Editing a nanobody against Enterococcus thioredoxin

Target, thioredoxin from Enterococcus: MIIPKSIEELAGYAEKGKNVFFFTADWCGDCNFIKPQMPEIEAEFPQFKFIQVDRDEYIDVAAEWNIFGIPSFVVVNDGQELGRLVNKNRKTKDEIAGFLQRVEG

Starting nanobody (both chains are numbered sequentially): DVQLVESGGGLVQPGGSLRLSCAASGFDDNLEFIGWFRQAPGKEREFIGAIRWKSGSAFYAVSVKGRFTISRDNSKNTLYLQMNSLRPEDTAVYYCAALVIDIEEKRENMYWGQGTLVTVSS

A model of the two together, with the target as the first chain:
Amino acid sequence: MIIPKSIEELAGYAEKGKNVFFFTADWCGDCNFIKPQMPEIEAEFPQFKFIQVDRDEYIDVAAEWNIFGIPSFVVVNDGQELGRLVNKNRKTKDEIAGFLQRVEG
Amino acid sequence: DVQLVESGGGLVQPGGSLRLSCAASGFDDNLEFIGWFRQAPGKEREFIGAIRWKSGSAFYAVSVKGRFTISRDNSKNTLYLQMNSLRPEDTAVYYCAALVIDIEEKRENMYWGQGTLVTVSS
């Protein structure tokens, strides 16, 4: 999973490529529930690059994108949002995979 | 209890200025940010700008950067939105909002005021 080193790098992924943005925070219990399962999801969907976004570090990006409630996922292809799974609810691997399948199709 | 009450909305001509206020209470040290959103009829709610609580630094949506300024008073219980160079597309209900972290539950909650209407029209 890719961790942007700057807002410029994050913006680059938002403008080009087929990317899944995973919004998370270290204090977030529901985020820590799904994080260990993310490698399996990444392997199932190798067509996507997975970008881990620290919501507290990039709060301005999260606010601009209306990401309130974590863990949350946004899929962007070449600057166009294909879909989002945004809320504060705990998410399972199957829910995330199902979301990614729907966005891909 | 977190309470947010907006005031200062009204009718203003294009190019004009208006200052909104948000009286805020009931959130201790667990506030991540406090800021402003707006919603025009038939549109989704749009982020405007906020102050990071700990640092006091402000951040803004691209659509209003350079035109809008957010500040807070010395007691940190009133948040202001100074809107300059207003345009008809700024017409919306403006909401004060606060993102509060619940340390015990390791979750977050977003709190909203009831909104104040800003109309930019000739």
């Amino acid at each position: 999973m890719i961790i942007p080193k700057s807002i410029e790098e994050l913006a680059g992924y938002a403008e080009k490529g087929k990317n899944v943005f995973f919004f998370t925070a270290d204090w977030c219990g529901d985020c820590n529930f799904i994080k260990p399962q993310m490698p399996e999801i990444e392997a199932e969907f190798p067509q996507f690059k997975f970008i881990q976004v620290d919501r507290d570090e990039y709060i301005d990006v999260a606010a601009e994108w209306n990401i309130f409630g974590i863990p949350s996922f946004v899929v962007v292809n070449d600057g166009q949002e294909l879909g989002r799974l945004v809320n504060k609810n705990r998410k399972t691997k199957d829910e995330i995979a199902g979301f990614l399948q729907r966005v891909e199709g | 209890d977190v309470q947010l009450v907006e005031s200062g909305g009204g009718l203003v001509q294009p190019g004009g200025s208006l200052r909104l206020s948000c009286a805020a209470s009931g959130f201790d040290d667990n506030l991540e940010f406090i800021g402003w959103f707006r919603q025009a009829p038939g549109k989704e709610r749009e982020f405007i700008g906020a102050i990071r609580w700990k640092s006091g630094s402000a951040f803004y949506a691209v659509s209003v950067k350079g035109r809008f300024t957010i500040s807070r008073d010395n007691s940190k219980n009133t948040l202001y939105l100074q809107m300059n160079s207003l345009r008809p597309e700024d017409t919306a209900v403006y909401y004060c909002a606060a993102l509060v972290i619940d340390i015990e539950e390791k979750r977050e909650n977003m709190y909203w005021g009831q909104g104040t209407l800003v109309t930019v029209s000739s």

All structures and outcomes here are computed predictions, and none has been checked by experiment.

1. What happens on changing the nanobody's isoleucine 101 to aspartate and lysine 106 to serine? Predicted affinity falls sharply, so the starting design remains the incumbent, the best so far. In CDR3, Ile101 rests against target Trp27, and Lys106 makes a backbone hydrogen bond with target Gly29. The variant cannot be placed reliably, perhaps because aspartate suits the tryptophan ring poorly.

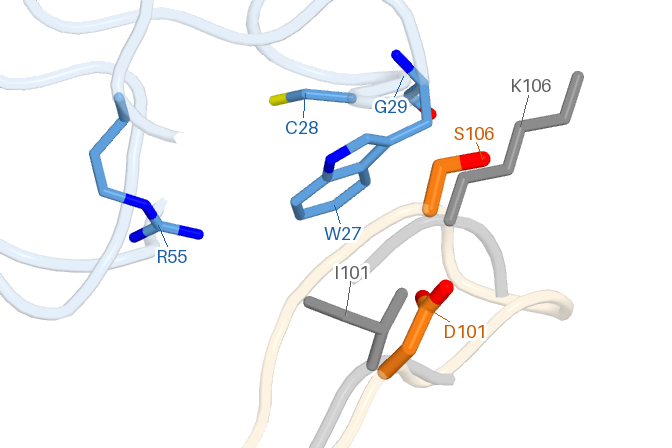
Lysine 106 to serine and isoleucine 101 to aspartate, overlaid on the incumbent's pose near target Trp27 and Gly29, with old side chains gray, new ones orange and target residues blue. These views use one predicted model apiece and draw its polar contacts as dashes; the discussion ignores those that don't recur across predictions.

2. What about arginine 52 to threonine with glutamate 108 to proline? The pair is expected to hurt badly. The incumbent's Arg52 forms a salt bridge with target Asp60, while its Glu108 pairs with target Arg55 and hydrogen-bonds to the target's Gly69 backbone. Neither replacement can form a salt bridge, and no dependable pose emerges.

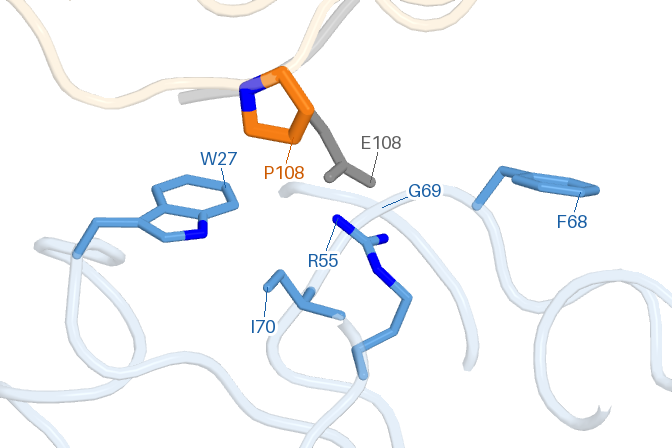
Glutamate 108 to proline, overlaid on the incumbent's pose near target Trp27, Arg55 and Gly69.

3. How does arginine 52 to tyrosine fare with phenylalanine 59 to isoleucine? This variant is predicted to bind far worse. CDR2 gives up the charge facing target Asp60 and the ring lying against target Ile59 and Asp60. Either loss could matter, but the new contacts are too uncertain to read.

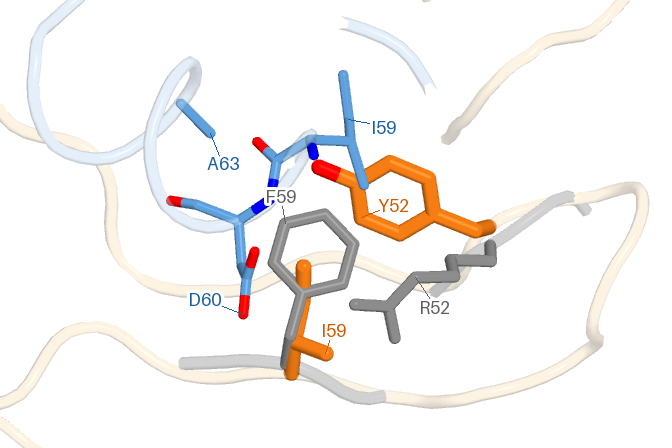
Phenylalanine 59 to isoleucine and arginine 52 to tyrosine, overlaid on the incumbent's pose near target Ile59 and Asp60.

4. What follows from glutamate 32 to glutamine, leucine 99 to valine and glutamate 108 to arginine? They are expected to reduce affinity greatly. Gln32 removes a negative charge near target Asp56, and Leu99 only grazes the target. Arg108, however, would face target Arg55 with a like charge, a plausible reason why no convincing pose is found.

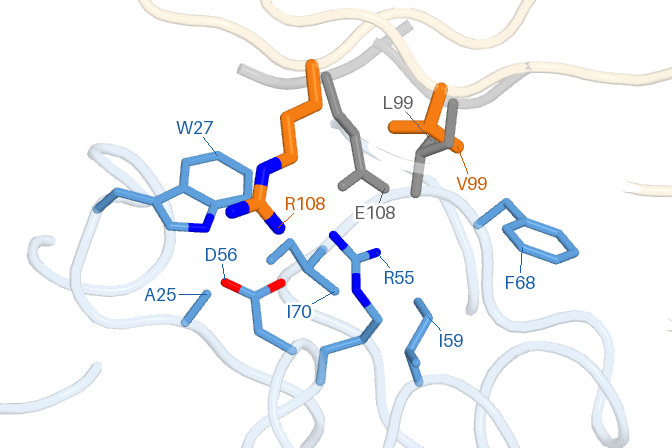
Glutamate 108 to arginine and leucine 99 to valine, overlaid on the incumbent's pose near target Trp27, Arg55 and Ile59.

5. What do glutamate 32 to histidine and lysine 106 to leucine do? Together they are predicted to be neutral, and the incumbent stays. His32 replaces the like-charge encounter with a hydrogen bond to target Asp56. Leu106 keeps the backbone bond to target Gly29 but no longer nestles against it, so gains and losses may cancel.

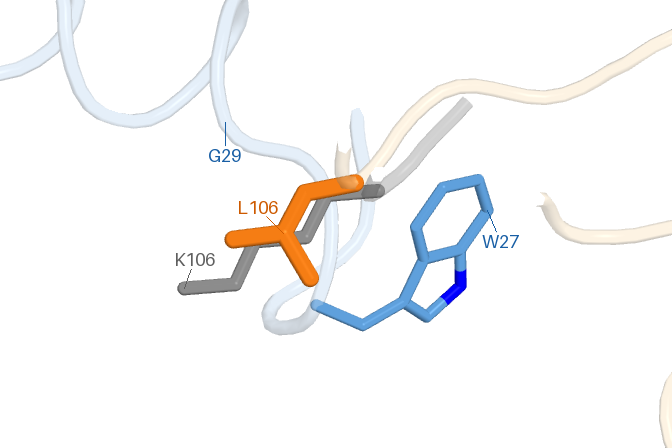
Lysine 106 to leucine, near target Trp27 and Gly29.

6. What comes of phenylalanine 33 to tyrosine, isoleucine 103 to lysine and lysine 106 to glutamate? Predicted affinity rises, and this variant becomes the incumbent. Tyr33 keeps contact with target Ile59 but leaves target Phe68, which the nanobody's Trp112 now meets. Glu106 holds target Gly29 as lysine does, and position 103 has no lasting contact before or after. These contacts do not single out a cause.

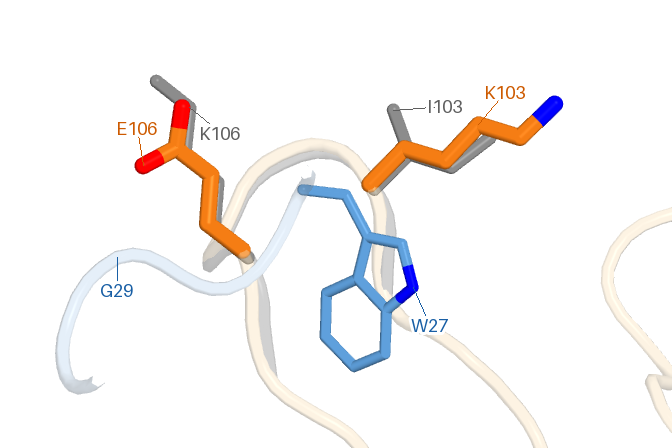
Lysine 106 to glutamate and isoleucine 103 to lysine, with target Trp27 and Gly29.

7. What about isoleucine 101 to methionine with glutamate 106 to leucine? The combination is predicted to be strongly deleterious. The old residues touch target Trp27 and Gly29, while the variant has no trustworthy pose. Since Leu106 is tolerated in variant 5, suspicion falls on the longer Met101, though that edit is not isolated.

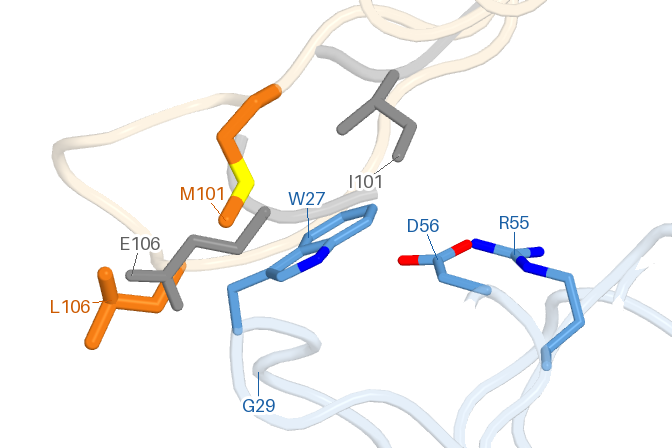
Glutamate 106 to leucine and isoleucine 101 to methionine, near target Trp27 and Gly29.

8. How does tyrosine 33 to arginine fare with leucine 99 to aspartate? Predicted affinity falls steeply. Tyr33 leans on target Ile59, and Leu99 brushes target Arg55 and Ile59. Charges may be costly beside that nonpolar isoleucine, although the variant's placement is too doubtful to show it.

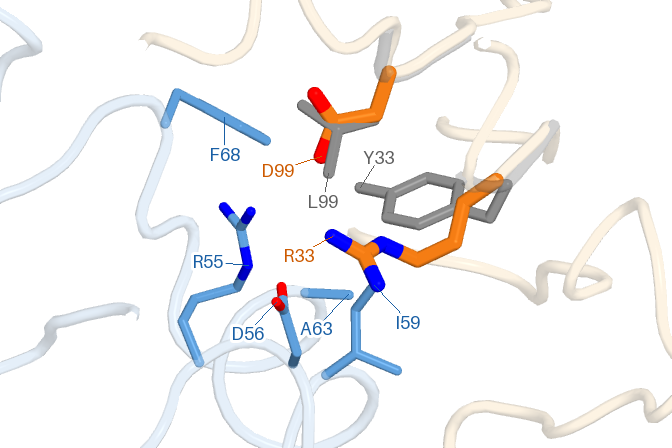
Tyrosine 33 to arginine and leucine 99 to aspartate, overlaid on the incumbent's pose near target Arg55 and Ile59.

9. What follows from isoleucine 101 to valine and glutamate 108 to methionine? They are expected to enhance affinity, and both are carried forward. Val101 still touches target Trp27. Met108 gives up the salt bridge to target Arg55 and the hydrogen bond to target Gly69, instead lying against the target's Trp27, Arg55, Phe68, Gly69 and Ile70. A flexible, nonpolar chain may fill this site better. The nanobody's Glu32 and Arg52 also gain salt bridges to target Arg55 and Asp60, which may contribute.

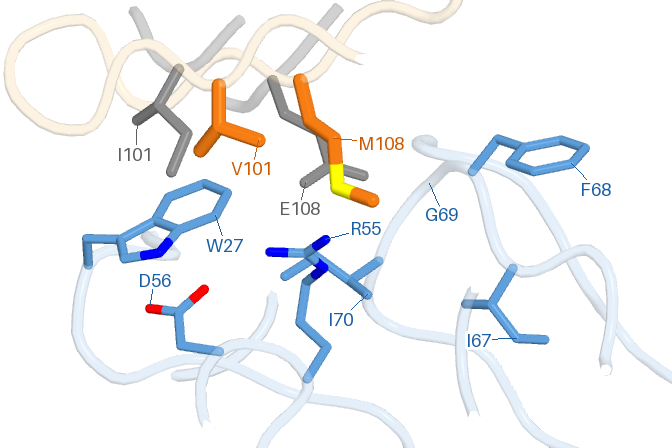
Glutamate 108 to methionine and isoleucine 101 to valine, near target Trp27, Arg55, Phe68 and Ile70.

10. What do glutamate 32 to aspartate and tyrosine 33 to leucine do? These CDR1 edits are expected to hurt greatly. Asp32 keeps the salt bridge to target Arg55 but no longer reaches target Ile59. Leu33 touches that isoleucine but loses target Ala63. The nanobody's Arg52 and Lys103 also lose their salt bridges, suggesting that the smaller side chains disturb the wider fit.

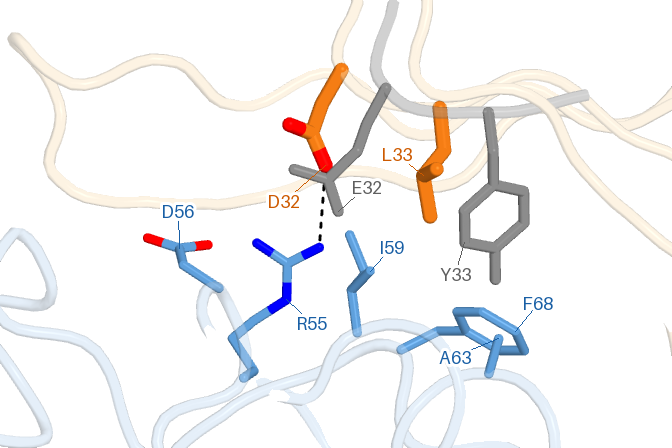
Glutamate 32 to aspartate and tyrosine 33 to leucine, near target Arg55, Ile59 and Ala63.

11. What comes of lysine 103 to leucine with asparagine 109 to aspartate? The variant is predicted to bind worse. In this incumbent, Lys103 touches target Trp27 and pairs with target Asp56; leucine keeps only the tryptophan contact. Asp109 turns a hydrogen bond with target Lys88 into a salt bridge, apparently too little compensation, and the nanobody's Arg52 parts from target Asp60.

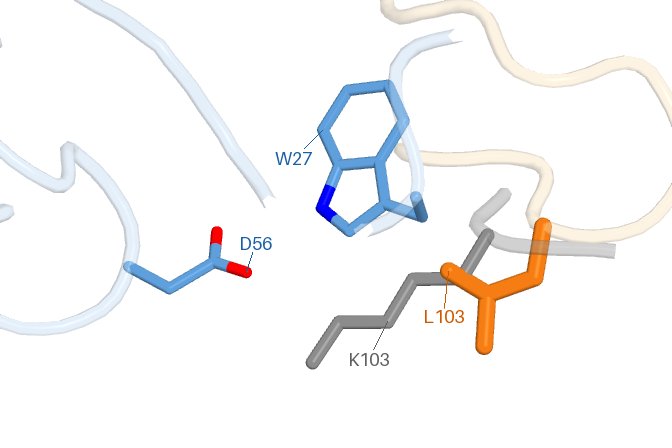
Lysine 103 to leucine, near target Trp27 and Asp56.

12. What about glutamate 32 to aspartate, arginine 52 to leucine and arginine 107 to serine? Predicted affinity is about unchanged, so the incumbent stays. Asp32 still pairs with target Arg55, Leu52 trades the salt bridge with target Asp60 for contact with target Ile59, and position 107 skims target Trp27 either way. The Arg52 bridge therefore seems replaceable here.

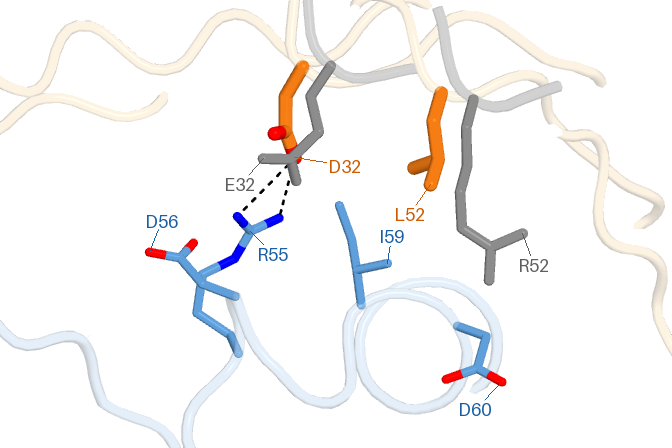
Glutamate 32 to aspartate and arginine 52 to leucine, near target Arg55, Ile59 and Asp60.

13. How does tyrosine 33 to leucine fare with lysine 103 to leucine? The pair is predicted to be highly deleterious. It removes the ring covering target Ile59 and Ala63 and the charge facing target Asp56. No reliable pose results, so the blame cannot be divided.

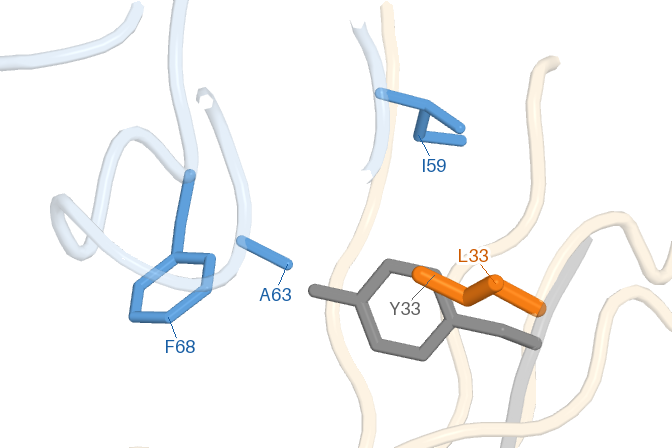
Tyrosine 33 to leucine, near target Ile59, Ala63 and Phe68.

14. What do valine 100 to arginine and asparagine 109 to aspartate do? This variant is predicted to bind better and becomes the incumbent. Asp109 again replaces the hydrogen bond to target Lys88 with a salt bridge, this time with the nanobody's Lys103 retained. That pairing is the visible gain. Neither valine nor arginine at 100 steadily touches the target, but an indirect contribution remains possible.

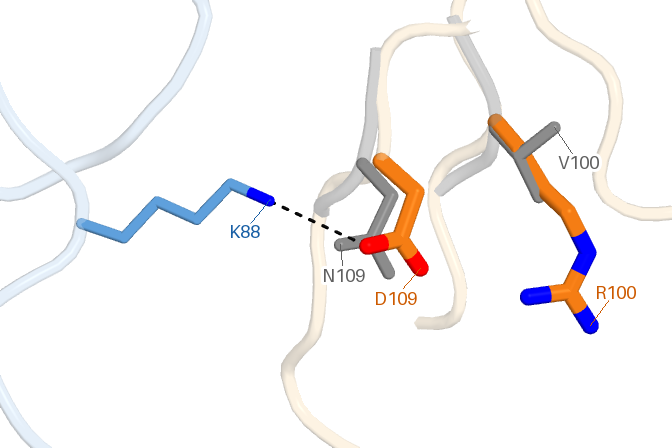
Asparagine 109 to aspartate and valine 100 to arginine, with target Lys88.

15. What follows from arginine 52 to tyrosine, phenylalanine 59 to valine and glutamate 106 to glutamine? Predicted affinity falls a long way. Arg52 has no stable contact in this incumbent, whereas Tyr52 hydrogen-bonds to target Asp60, and Gln106 keeps glutamate's contacts. However, Val59 loses target Ala63, and the nanobody's Tyr33 leaves target Ile59. As in variant 3, removing the nanobody's Phe59 ring may be costly.

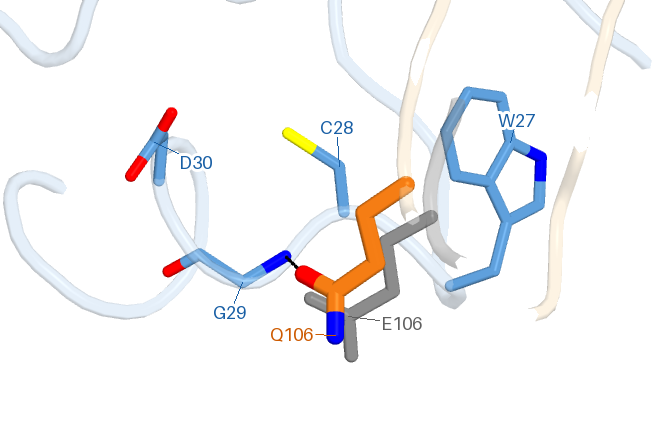
Glutamate 106 to glutamine, near target Trp27 and Gly29.

16. What about leucine 99 to isoleucine with aspartate 109 to glycine? They are expected to reduce affinity severely. Position 99 stays at the fringe of the interface, but Gly109 abandons the salt bridge to target Lys88. The nanobody's Lys103 and Glu106 also lose their bonds to target Asp56 and Gly29, perhaps because glycine loosens CDR3.

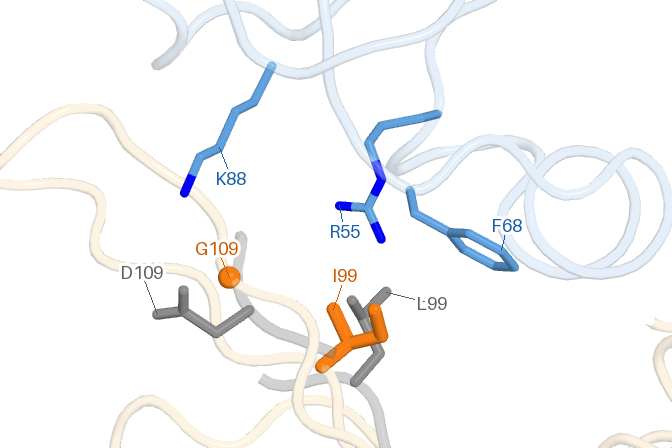
Leucine 99 to isoleucine and aspartate 109 to glycine, with target Arg55, Phe68 and Lys88.

17. What comes of glutamate 106 to histidine and methionine 108 to phenylalanine? The variant is predicted to bind much worse. Glu106 touches target Trp27 and bonds to the target's Gly29 backbone, while Met108 lies against target Trp27, Phe68 and their neighbours. A rigid ring may not fit where methionine does, but there is no credible pose to check.

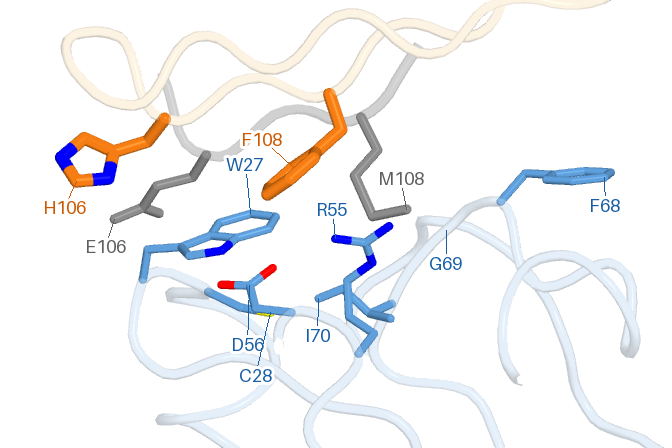
Methionine 108 to phenylalanine and glutamate 106 to histidine, overlaid on the incumbent's pose near target Trp27 and Phe68.

18. How does lysine 103 to tyrosine fare with methionine 108 to isoleucine? The edits are expected to hurt badly. The nanobody adopts a different pose: Tyr103 leaves target Trp27 and Asp56 for target Arg55, Ile59, Ala63 and Phe68, while Ile108 leaves methionine's site for target Asp56 and Ile59. The lost charge or the branched shape could be responsible.

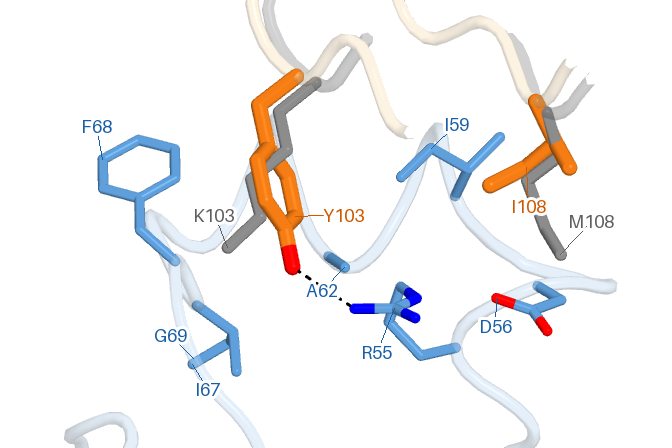
Methionine 108 to isoleucine and lysine 103 to tyrosine, with the incumbent overlaid on the new pose near target Arg55, Asp56 and Ile59.

19. What do glutamate 32 to aspartate and tyrosine 33 to leucine do in the present incumbent? Predicted affinity again falls sharply. As in variant 10, Asp32 loses target Ile59, Leu33 loses target Ala63, and Lys103 parts from target Asp56. Because variant 12 tolerates Asp32, losing the tyrosine is the likelier cause.

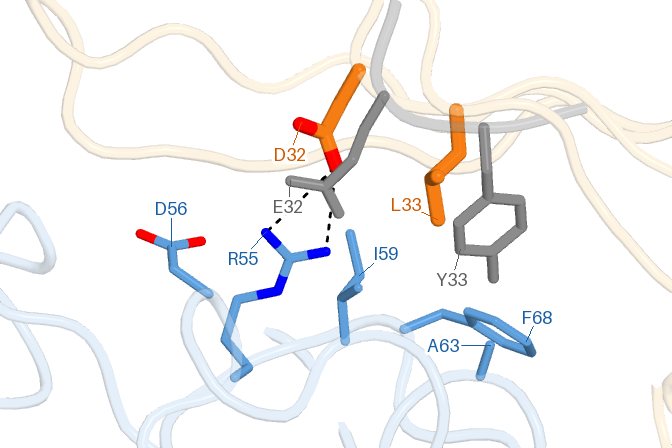
Glutamate 32 to aspartate and tyrosine 33 to leucine, near target Asp56, Ile59 and Ala63.

The overall best is variant 14, predicted to bind far better than the starting nanobody, with a confidently modelled interface. It carries forward Tyr33, Arg100, Val101, Lys103, Glu106, Met108 and Asp109.

Final nanobody: DVQLVESGGGLVQPGGSLRLSCAASGFDDNLEYIGWFRQAPGKEREFIGAIRWKSGSAFYAVSVKGRFTISRDNSKNTLYLQMNSLRPEDTAVYYCAALRVDKEEERMDMYWGQGTLVTVSS

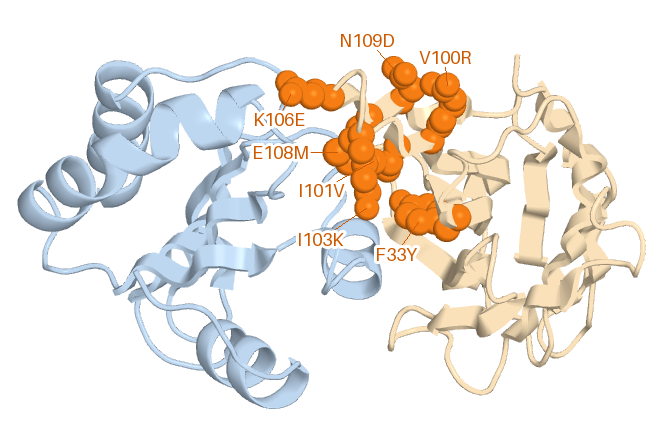
The final complex, with the target pale blue, the nanobody pale orange and side chains that differ from the start as orange spheres.

The predictions favor a binder that covers the target's nonpolar surface. That means a flexible methionine at 108 against target Trp27 and Phe68, a compact hydrophobic residue at 101 beside target Trp27, and aromatic rings at 33 and 59 over the target helix bearing Ile59 and Ala63. The nanobody's Phe37, Met110 and Trp112, never edited, also cover target Phe68. Around this core, the predictions favor complementary charges: an acid at 32 for target Arg55, lysine at 103 for target Asp56 and aspartate at 109 for target Lys88. Binder positions 52, 106 and 107 appear more tolerant.

Since every variant combines edits, these preferences are inferences. With that caution, the predictions favor avoiding the loss of the rings at binder positions 33 and 59, uncharged replacements for Lys103, glycine at 109, aspartate or methionine at 101, and proline, arginine, phenylalanine or isoleucine at 108.